Fitting a nanobody to a dienelactone hydrolase domain protein

This site asks a binder to cover greasy and aromatic side chains while also satisfying exposed acids and backbone groups, which are costly to strip of water. The target is a eukaryotic dienelactone hydrolase domain-containing protein, and the binder is a nanobody. All structures and effects on binding here come from computation, not experiment.

Target sequence: MQKVTFGDAQIPGYECGDKSSPAVIVIQEWWGVTENIQRQALKLSEDGGFRCIVPDLYKGKLGVDVEEAHHLMTSLDWPNAKDELVECAKYLRASGSPKVGVVGFCMGGALALIAAQHADDVTCAAPFYGTPDPAICQTDKITKPVQAHFGELDNLAGFSDPDAAKKLLANLRAAGSDCELHMYPNVGHAFMNDLPAPYPDWDAREKTQGFPRFDSAQVNAAWSRLLEFFRKHLA

Starting nanobody: QVQLQESGGGLVQAGGSLRLSCAASGNISSIFTMGWYRQAPGKEREFVAAIYSNGILVYADSVKGRFTISRDNAKNTVYLQMNSLKPEDTAVYYCASRFNIYWGQGTQVTVSS

Structure prediction before any mutation:
């Protein structure tokens, strides 16, 4: 991916794909802009024909363990992160993309919903295993299309567990969103990550985070649904 | 909205123990992280400990082995058990929730030498 800056504040990010194509903002997890989120953006661009951008919400910082990731995420200025996503969508529209979607994972899933509510230049959103706080985002006011993805074994109650996912769907339906909820059996939080990093192996990741290991069938189904969703709404 | 109320602060001698409580009320279904921070006079607020709804615990290095964070989901309350207290633990202790969106008013802990 190519390093870019956007907006008057020169917000850092990583971009790929044809600038005249429909664009997708790909939003990081609490780890930062890792190789993993960049590979996910490249996959989306290559398989879907989208222009993709990963805004760097941590400004080059990375969390290498749970303590550092917790610090970075809890230090995030959420109103400012919202504003940066608004500027990102404006940049993409002003520089050639006819429509803009958003996808995000964990922390980025919550931010994808925030962008769907607050960024006029965003057409549709695909949150993965994350919901926003009502103080920042009223999900019952999101009228744009949403395709939400959650693991059935996600144990982060109040954020990304099945009950949080069902409440999200109910709120989106109440707002009149053209919305979908996909629940994935046998997987939990962060199930779209195909490497155990930052952990040395899947056993270490499961022991430390409590997350079920990678299931390629569920991940492939989610990718197929995501590509279909963006092809439909960004056409 | 979420309201957080700390309690359990006080004066204690070095080597002693205190247990802080943080009771949450309001829209508690949106709470999945709760944590403790502290601020000594003339210093910046610093992280102490956090607990996630899935049981993951995070501690600052300065308190590992001395402090224990725990949660009572039935009471929507988080506790900080502080053992082997030192004068450098003297601070106002704050409860925070949901990635520091919500904060309590603070409770004073004073550790005398």
């Amino acid at each position: 991916m190519q390093k870019v800056t956007f907006g008057d504040a020169q917000i850092p990010g990583y971009e790929c794909g044809d600038k005249s194509s429909p664009a997708v903002i790909v939003i990081q997890e609490w780890w930062g802009v890792t190789e993993n989120i960049q590979r996910q953006a490249l996959k989306l661009s290559e398989d879907g024909g989208f222009r993709c951008i990963v805004p760097d919400l941590y400004k080059g910082k990375l969390g290498v363990d749970v303590e550092e990731a917790h610090h970075l995420m809890t230090s995030l200025d959420w109103p400012n992160a919202k504003d940066e996503l608004v500027e990102c969508a404006k940049y993409l529209r002003a520089s050639g993309s006819p429509k803009v979607g958003v996808v995000g994972f964990c922390m980025g899933g919550a931010l994808a919903l925030i962008a769907a509510q607050h960024a006029d230049d965003v057409t549709c959103a695909a949150p993965f295993y994350g919901t926003p706080d009502p103080a920042i985002c009223q999900t019952d006011k999101i009228t744009k299309p949403v395709q939400a993805h959650f693991g059935e074994l996600d144990n982060l109650a109040g954020f990304s567990d099945p009950d949080a996912a069902k409440k999200l769907l109910a709120n989106l339906r109440a707002a009149g969103s053209d919305c979908e909820l996909h629940m994935y059996p046998n997987v939990g939080h962060a199930f779209m990550n195909d490497l155990p990093a930052p952990y040395p192996d899947w056993d270490a990741r499961e022991k430390t985070q409590g997350f079920p290991r990678f299931d390629s069938a569920q991940v492939n189904a989610a990718w197929s649904r995501l590509l279909e969703f963006f092809r439909k709404h960004l056409a | 909205q979420v309201q957080l109320q700390e309690s359990g602060g006080g004066l204690v001698q070095a080597g002693g123990s205190l247990r802080l409580s943080c009771a949450a009320s309001g829209n508690i279904s949106s709470i999945f992280t709760m944590g403790w921070y502290r601020q000594a006079p003339g210093k910046e607020r610093e992280f102490v400990a956090a607990i996630y709804s899935n049981g993951i615990l995070v501690y600052a290095d300065s308190v590992k082995g001395r402090f224990t964070i725990s949660r009572d989901n039935a009471k929507n309350t988080v506790y900080l058990q502080m053992n082997s207290l030192k004068p450098e633990d003297t601070a106002v202790y704050y409860c925070a929730s949901r990635f520091n969106i919500y904060w309590g008013q603070g409770t004073q802990v004073t550790v005398s030498s």

Numbering is sequential along each chain, not by an antibody scheme. At the start, the binder's CDR2 lies against target H70 and the loop around L156, while CDR3 reaches from target M73 to D133. Each mutant is built on the current lead, initially this starting design, and all substitutions are in the binder.

The first mutant, M to T at position 34, is predicted to beat the starting design on affinity and becomes the current lead. Neither side chain at this CDR1 position holds a steady target contact. Binder F32 trades target G158 for M73 and L156, while binder R98 loses hydrogen bonds to the backbone of target T131 and P132. The benefit may be indirect, through how the loops settle.

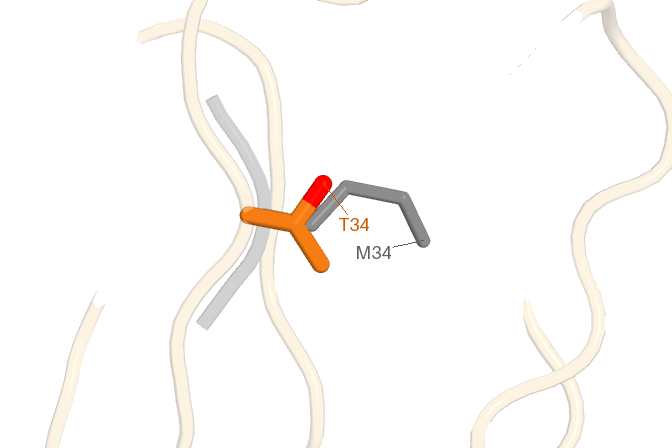
M to T at position 34, with no target residue near enough to draw; close-ups show old side chains in gray, new ones in orange and target residues in blue. Here and below, any dashes link polar atoms that lie close in one sampled model; a bond that most other predictions lack is treated as absent in the text.

After Y to H at position 59, predicted affinity is about the same, and the lead keeps Y59. Either ring at this CDR2 position only grazes target E67, so little appears to be at stake.

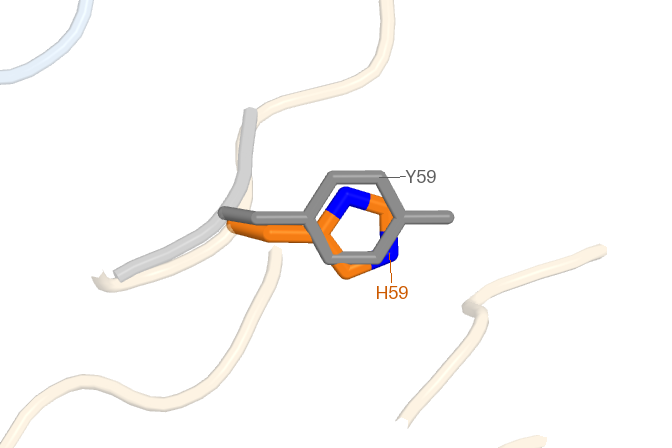
Y to H at position 59, with no target residue near enough to draw.

N to G at position 100 brings a predicted loss of affinity and is dropped. The CDR3 asparagine rests against target T74 and hydrogen-bonds to its backbone. Glycine keeps neither contact, and binder F32 also loses target M73. The missing side chain and a floppier loop could both contribute.

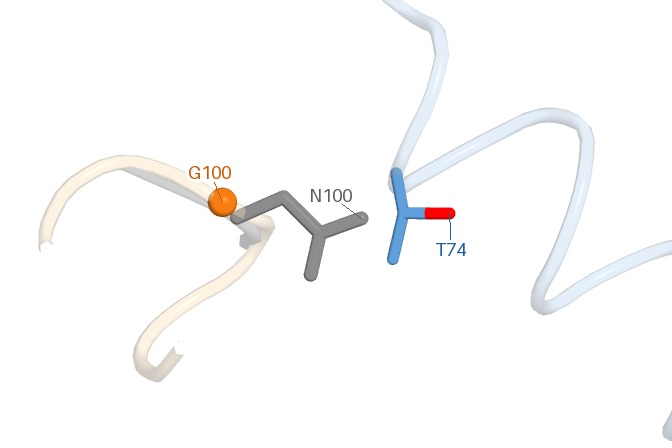
N to G at position 100, beside target T74.

With V to Y at position 58, modelled binding falls sharply, so valine stays. In CDR2, valine meets target V66 and E67, whereas tyrosine keeps only V66. Binder Y52 also loses target W30, and binder F32 loses M73. The large ring probably disturbs the fit of its neighbors.

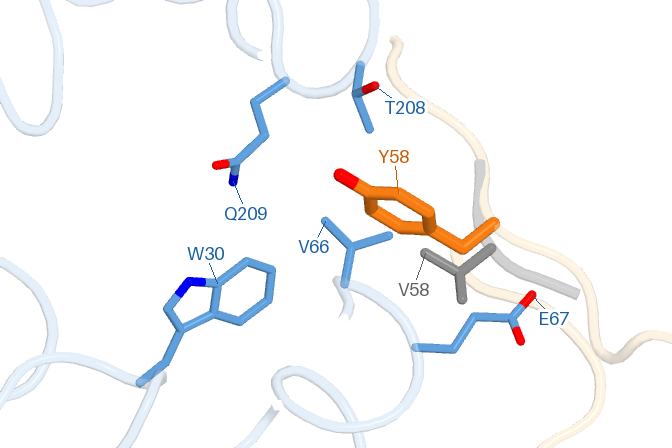
V to Y at position 58, among target W30, V66, E67, T208 and Q209.

Against the current lead, T to I at position 33 wins on predicted affinity and is carried forward. Threonine in this CDR1 position has no steady contact, while isoleucine brushes target H70, M73 and T74. A larger, nonpolar side chain plausibly suits the space beside the methionine, though the contacts are light.

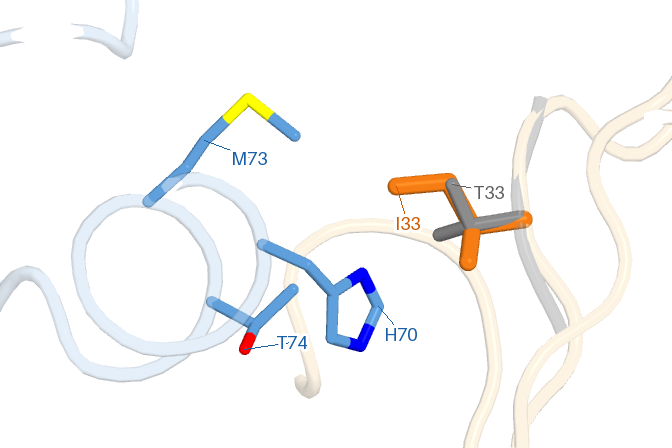
T to I at position 33, near target H70, M73 and T74.

After Y to R at position 52 together with R to Q at position 98, predicted affinity is far lower, and neither is kept. In the lead, binder Y52 nestles against target W30, H70 and L156 and hydrogen-bonds to H70. Binder R98 forms a salt bridge with target D133 and a hydrogen bond to the G158 backbone. The mutant cannot be placed reliably on the target, and this pair alone cannot show which substitution is responsible.

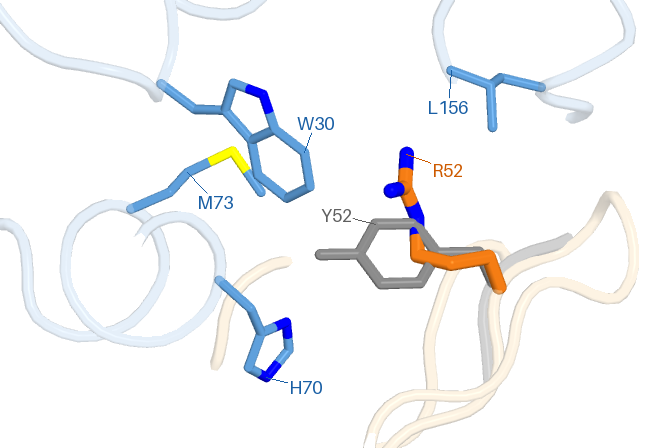
Y to R at position 52, laid onto the earlier design's pose, with target W30, H70, M73 and L156.

I to L at position 56 gives a predicted affinity gain and joins the lead. This CDR2 side chain swaps its contact with target Q209 for V66, and binder V58 picks up target H70. Because the two residues are isomers, shape is the likely cause: leucine branches farther from the backbone and finds a nonpolar partner.

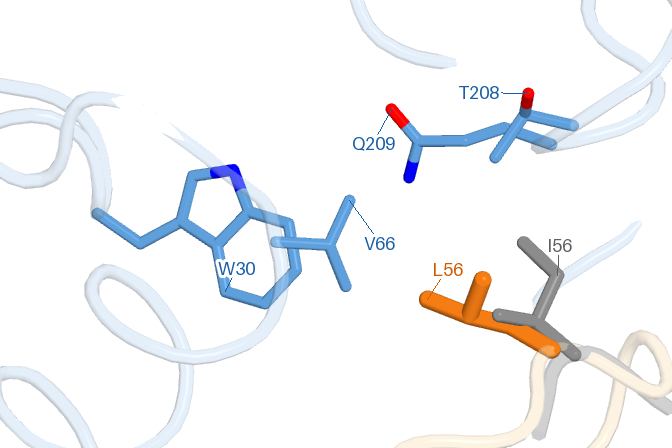
I to L at position 56, among target W30, V66, T208 and Q209.

With F to L at position 32 and Y to V at position 52, modelled binding drops steeply, and the lead is unchanged. Binder F32 had covered target L156 and F159, and binder Y52 had spanned target W30, H70, M73 and L156. No dependable binding arrangement emerges. Both replacements are hydrophobic, so greasiness alone seems insufficient, although their effects cannot be separated.

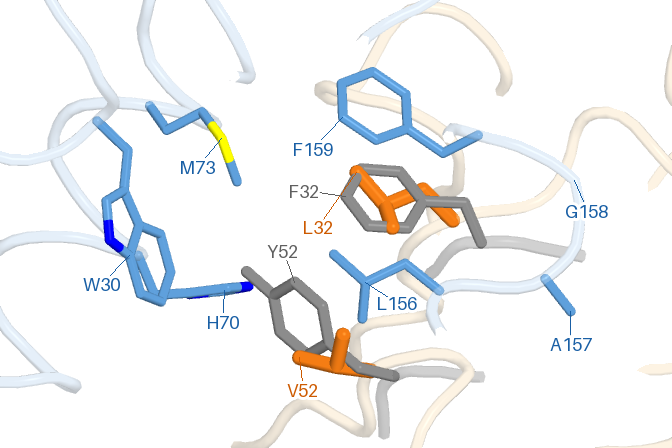
F to L at position 32 and Y to V at position 52, with target W30, H70, M73 and L156 through F159.

The mutant with I to V at position 28 and V to L at position 58 outdoes the current lead on predicted affinity and replaces it. Position 28, in CDR1, makes no steady contact either way. Position 58 moves from target E67 to V66 while keeping H70. Binder S29 gains a hydrogen bond to target K167, framework Y37 gains one to H70, and binder F32 shifts from L156 to G158. Binder L56 and I101 lose target V66 and I136, respectively. Leucine may fit where tyrosine did not, but neither substitution can take sole credit.

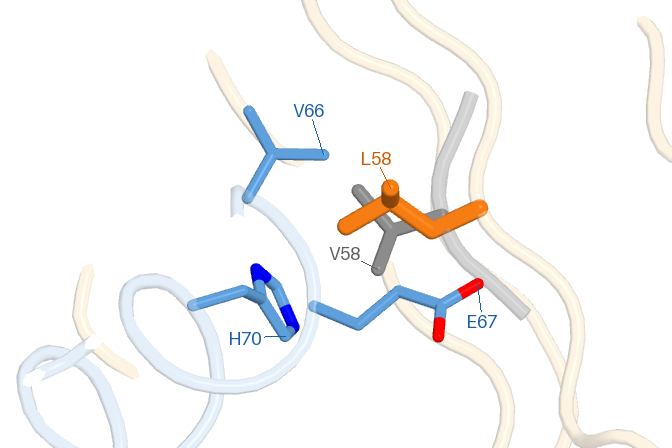
V to L at position 58, beside target V66, E67 and H70.

After A to M at position 50, predicted affinity is much lower, so alanine remains. This CDR2 alanine only skims target H70. Methionine presses against it, and binder L56 regains target V66. These added contacts do not explain the loss; crowding around the histidine is one possibility.

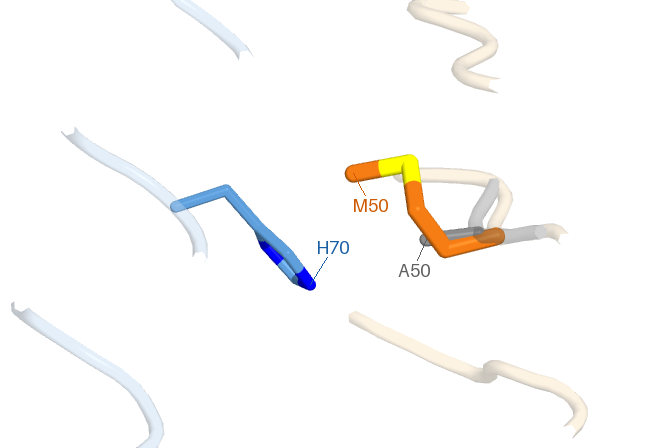
A to M at position 50, beside target H70.

Y to R at position 52, now alone, carries a large predicted loss and is discarded. Tyrosine's contacts with target W30 and H70, including the hydrogen bond, give way to a complex too uncertain to interpret. This substitution is damaging by itself, probably because a flexible, charged chain cannot replace a flat ring among aromatic neighbors.

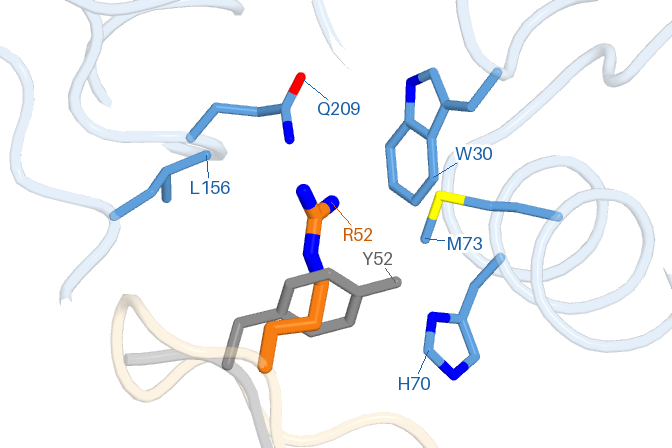
Y to R at position 52, among target W30, H70, M73, L156 and Q209.

With S to V at position 29 and Y to E at position 52, modelled binding goes far down, and both are set aside. The pair removes the hydroxyl groups available to bond with target K167 and H70, along with the ring against W30. Again the binder finds no credible placement. Losing Y52 is the common thread, though valine's share is unknown.

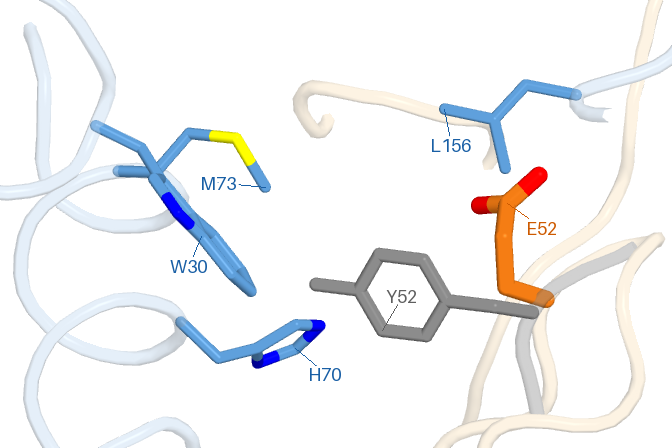
Y to E at position 52, among target W30, H70, M73 and L156.

Against the current lead, F to P at position 99 with Y to R at position 102 loses on predicted affinity and is not adopted. In CDR3, F99 had filled a hydrophobic patch of target M73, W78 and F159, whereas proline only brushes D133 and P134. Binder Y102 had leaned on target D133 and hydrogen-bonded to it; arginine makes no lasting contact despite its complementary charge. Binder R98 loses its salt bridge, Y37 its bond to target H70, and N100 its contact with T74. Either substitution could be unsettling the loop.

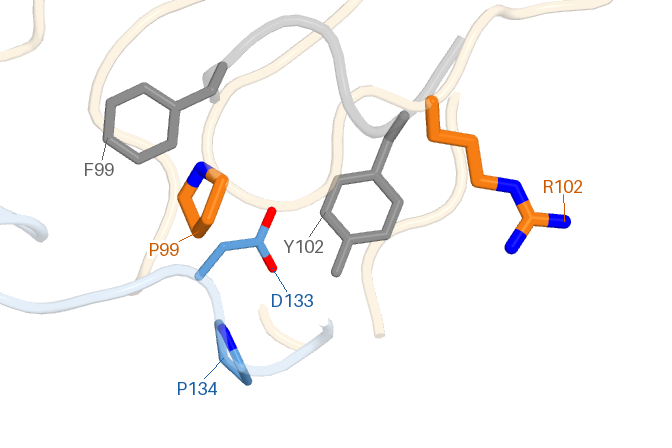
F to P at position 99 and Y to R at position 102, with the old binder laid onto the new pose, near target D133 and P134.

After S to Q at position 29, predicted affinity is essentially unchanged, and serine stays. The CDR1 hydrogen bond to target K167 gives way to a glancing contact with G158. That bond seems to be worth little, perhaps because water satisfies the lysine equally well.

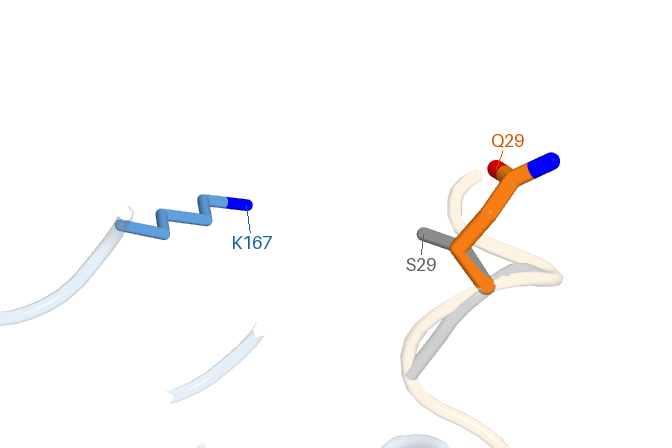
S to Q at position 29, near target K167.

R to N at position 98 makes no clear difference to predicted affinity, so the lead retains arginine. The salt bridge to target D133 disappears, leaving only faint contacts with T74 and D133. The cost of desolvating two charges may cancel much of their attraction.

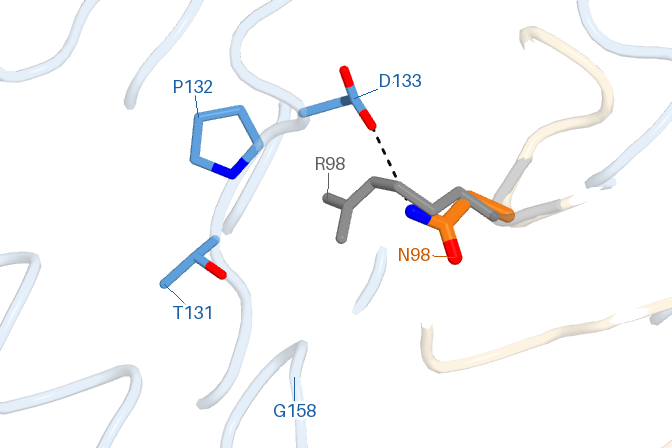
R to N at position 98, with target T131, P132, D133 and G158.

With I to V at position 101, modelled binding holds steady, and isoleucine stays. Both CDR3 side chains sit against target D133, and binder Q1 gains a contact with target P134. The extra methyl group appears dispensable.

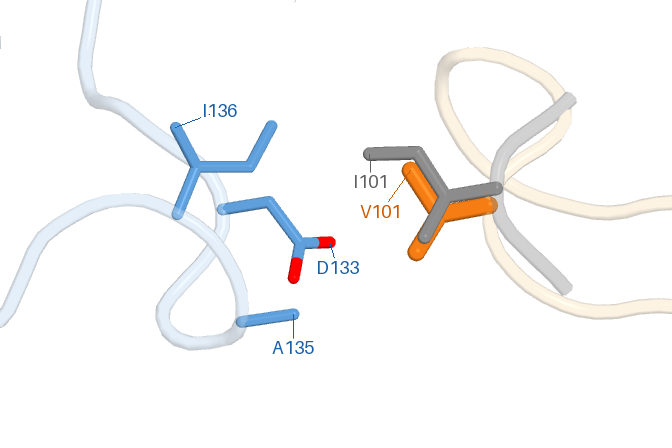
I to V at position 101, near target D133, A135 and I136.

The mutant with I to T at position 33 and Y to R at position 102 trails the current lead on predicted affinity and is dropped. Threonine still grazes target H70 but no longer M73, and arginine again fails to engage D133. Binder S29 loses its bond to target K167. New contacts, from binder A50, R98 and F99 to target H70, P132 and D133 respectively, do not compensate, nor does relief of the like-charge pairing of binder D61 with target E67. Undoing the helpful isoleucine could account for the loss, so arginine's own effect remains unresolved.

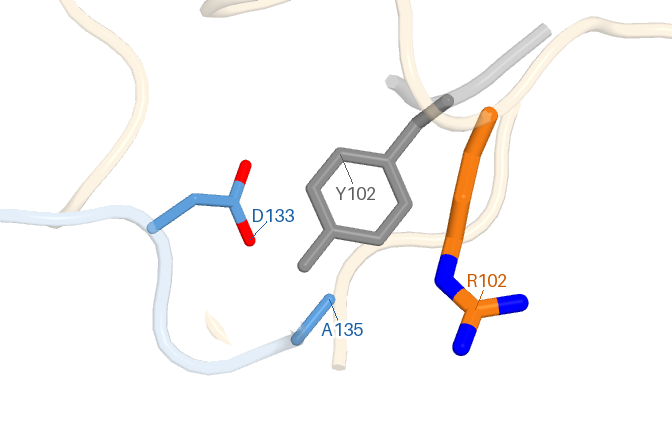
Y to R at position 102, near target D133 and A135.

The best design overall combines I to V at 28, T to I at 33, M to T at 34, I to L at 56 and V to L at 58. Its predicted binding is far better than that of the start, and its interface is modelled with confidence.

Final nanobody: QVQLQESGGGLVQAGGSLRLSCAASGNVSSIFITGWYRQAPGKEREFVAAIYSNGLLLYADSVKGRFTISRDNAKNTVYLQMNSLKPEDTAVYYCASRFNIYWGQGTQVTVSS

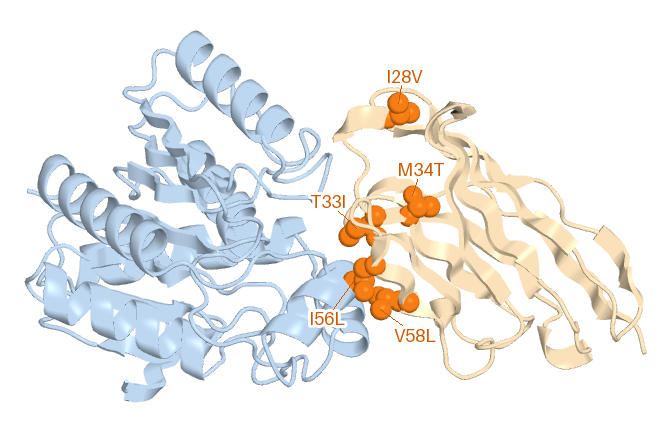
The final complex, with the target in pale blue, the binder in pale orange and side chains that differ from the start as orange spheres.

For this target, the predictions favor above all a tyrosine at binder position 52, lying against target W30 and hydrogen-bonding to H70. Around it they favor small alanine at 50, threonine at 34 and medium aliphatic side chains: isoleucine at 33 and leucine at 56 and, less certainly, 58. Asparagine at 100 is preferred to glycine beside target T74. Binder F32 and F99 cover the hydrophobic surface around target F159, and binder Y102 bonds to D133; these look worth keeping, though none was changed alone. Positions 29, 59, 98 and 101 tolerate the single substitutions tried. The predictions argue against replacing Y52, putting methionine at 50 or tyrosine at 58, and assuming that an opposite charge near target D133 will add affinity.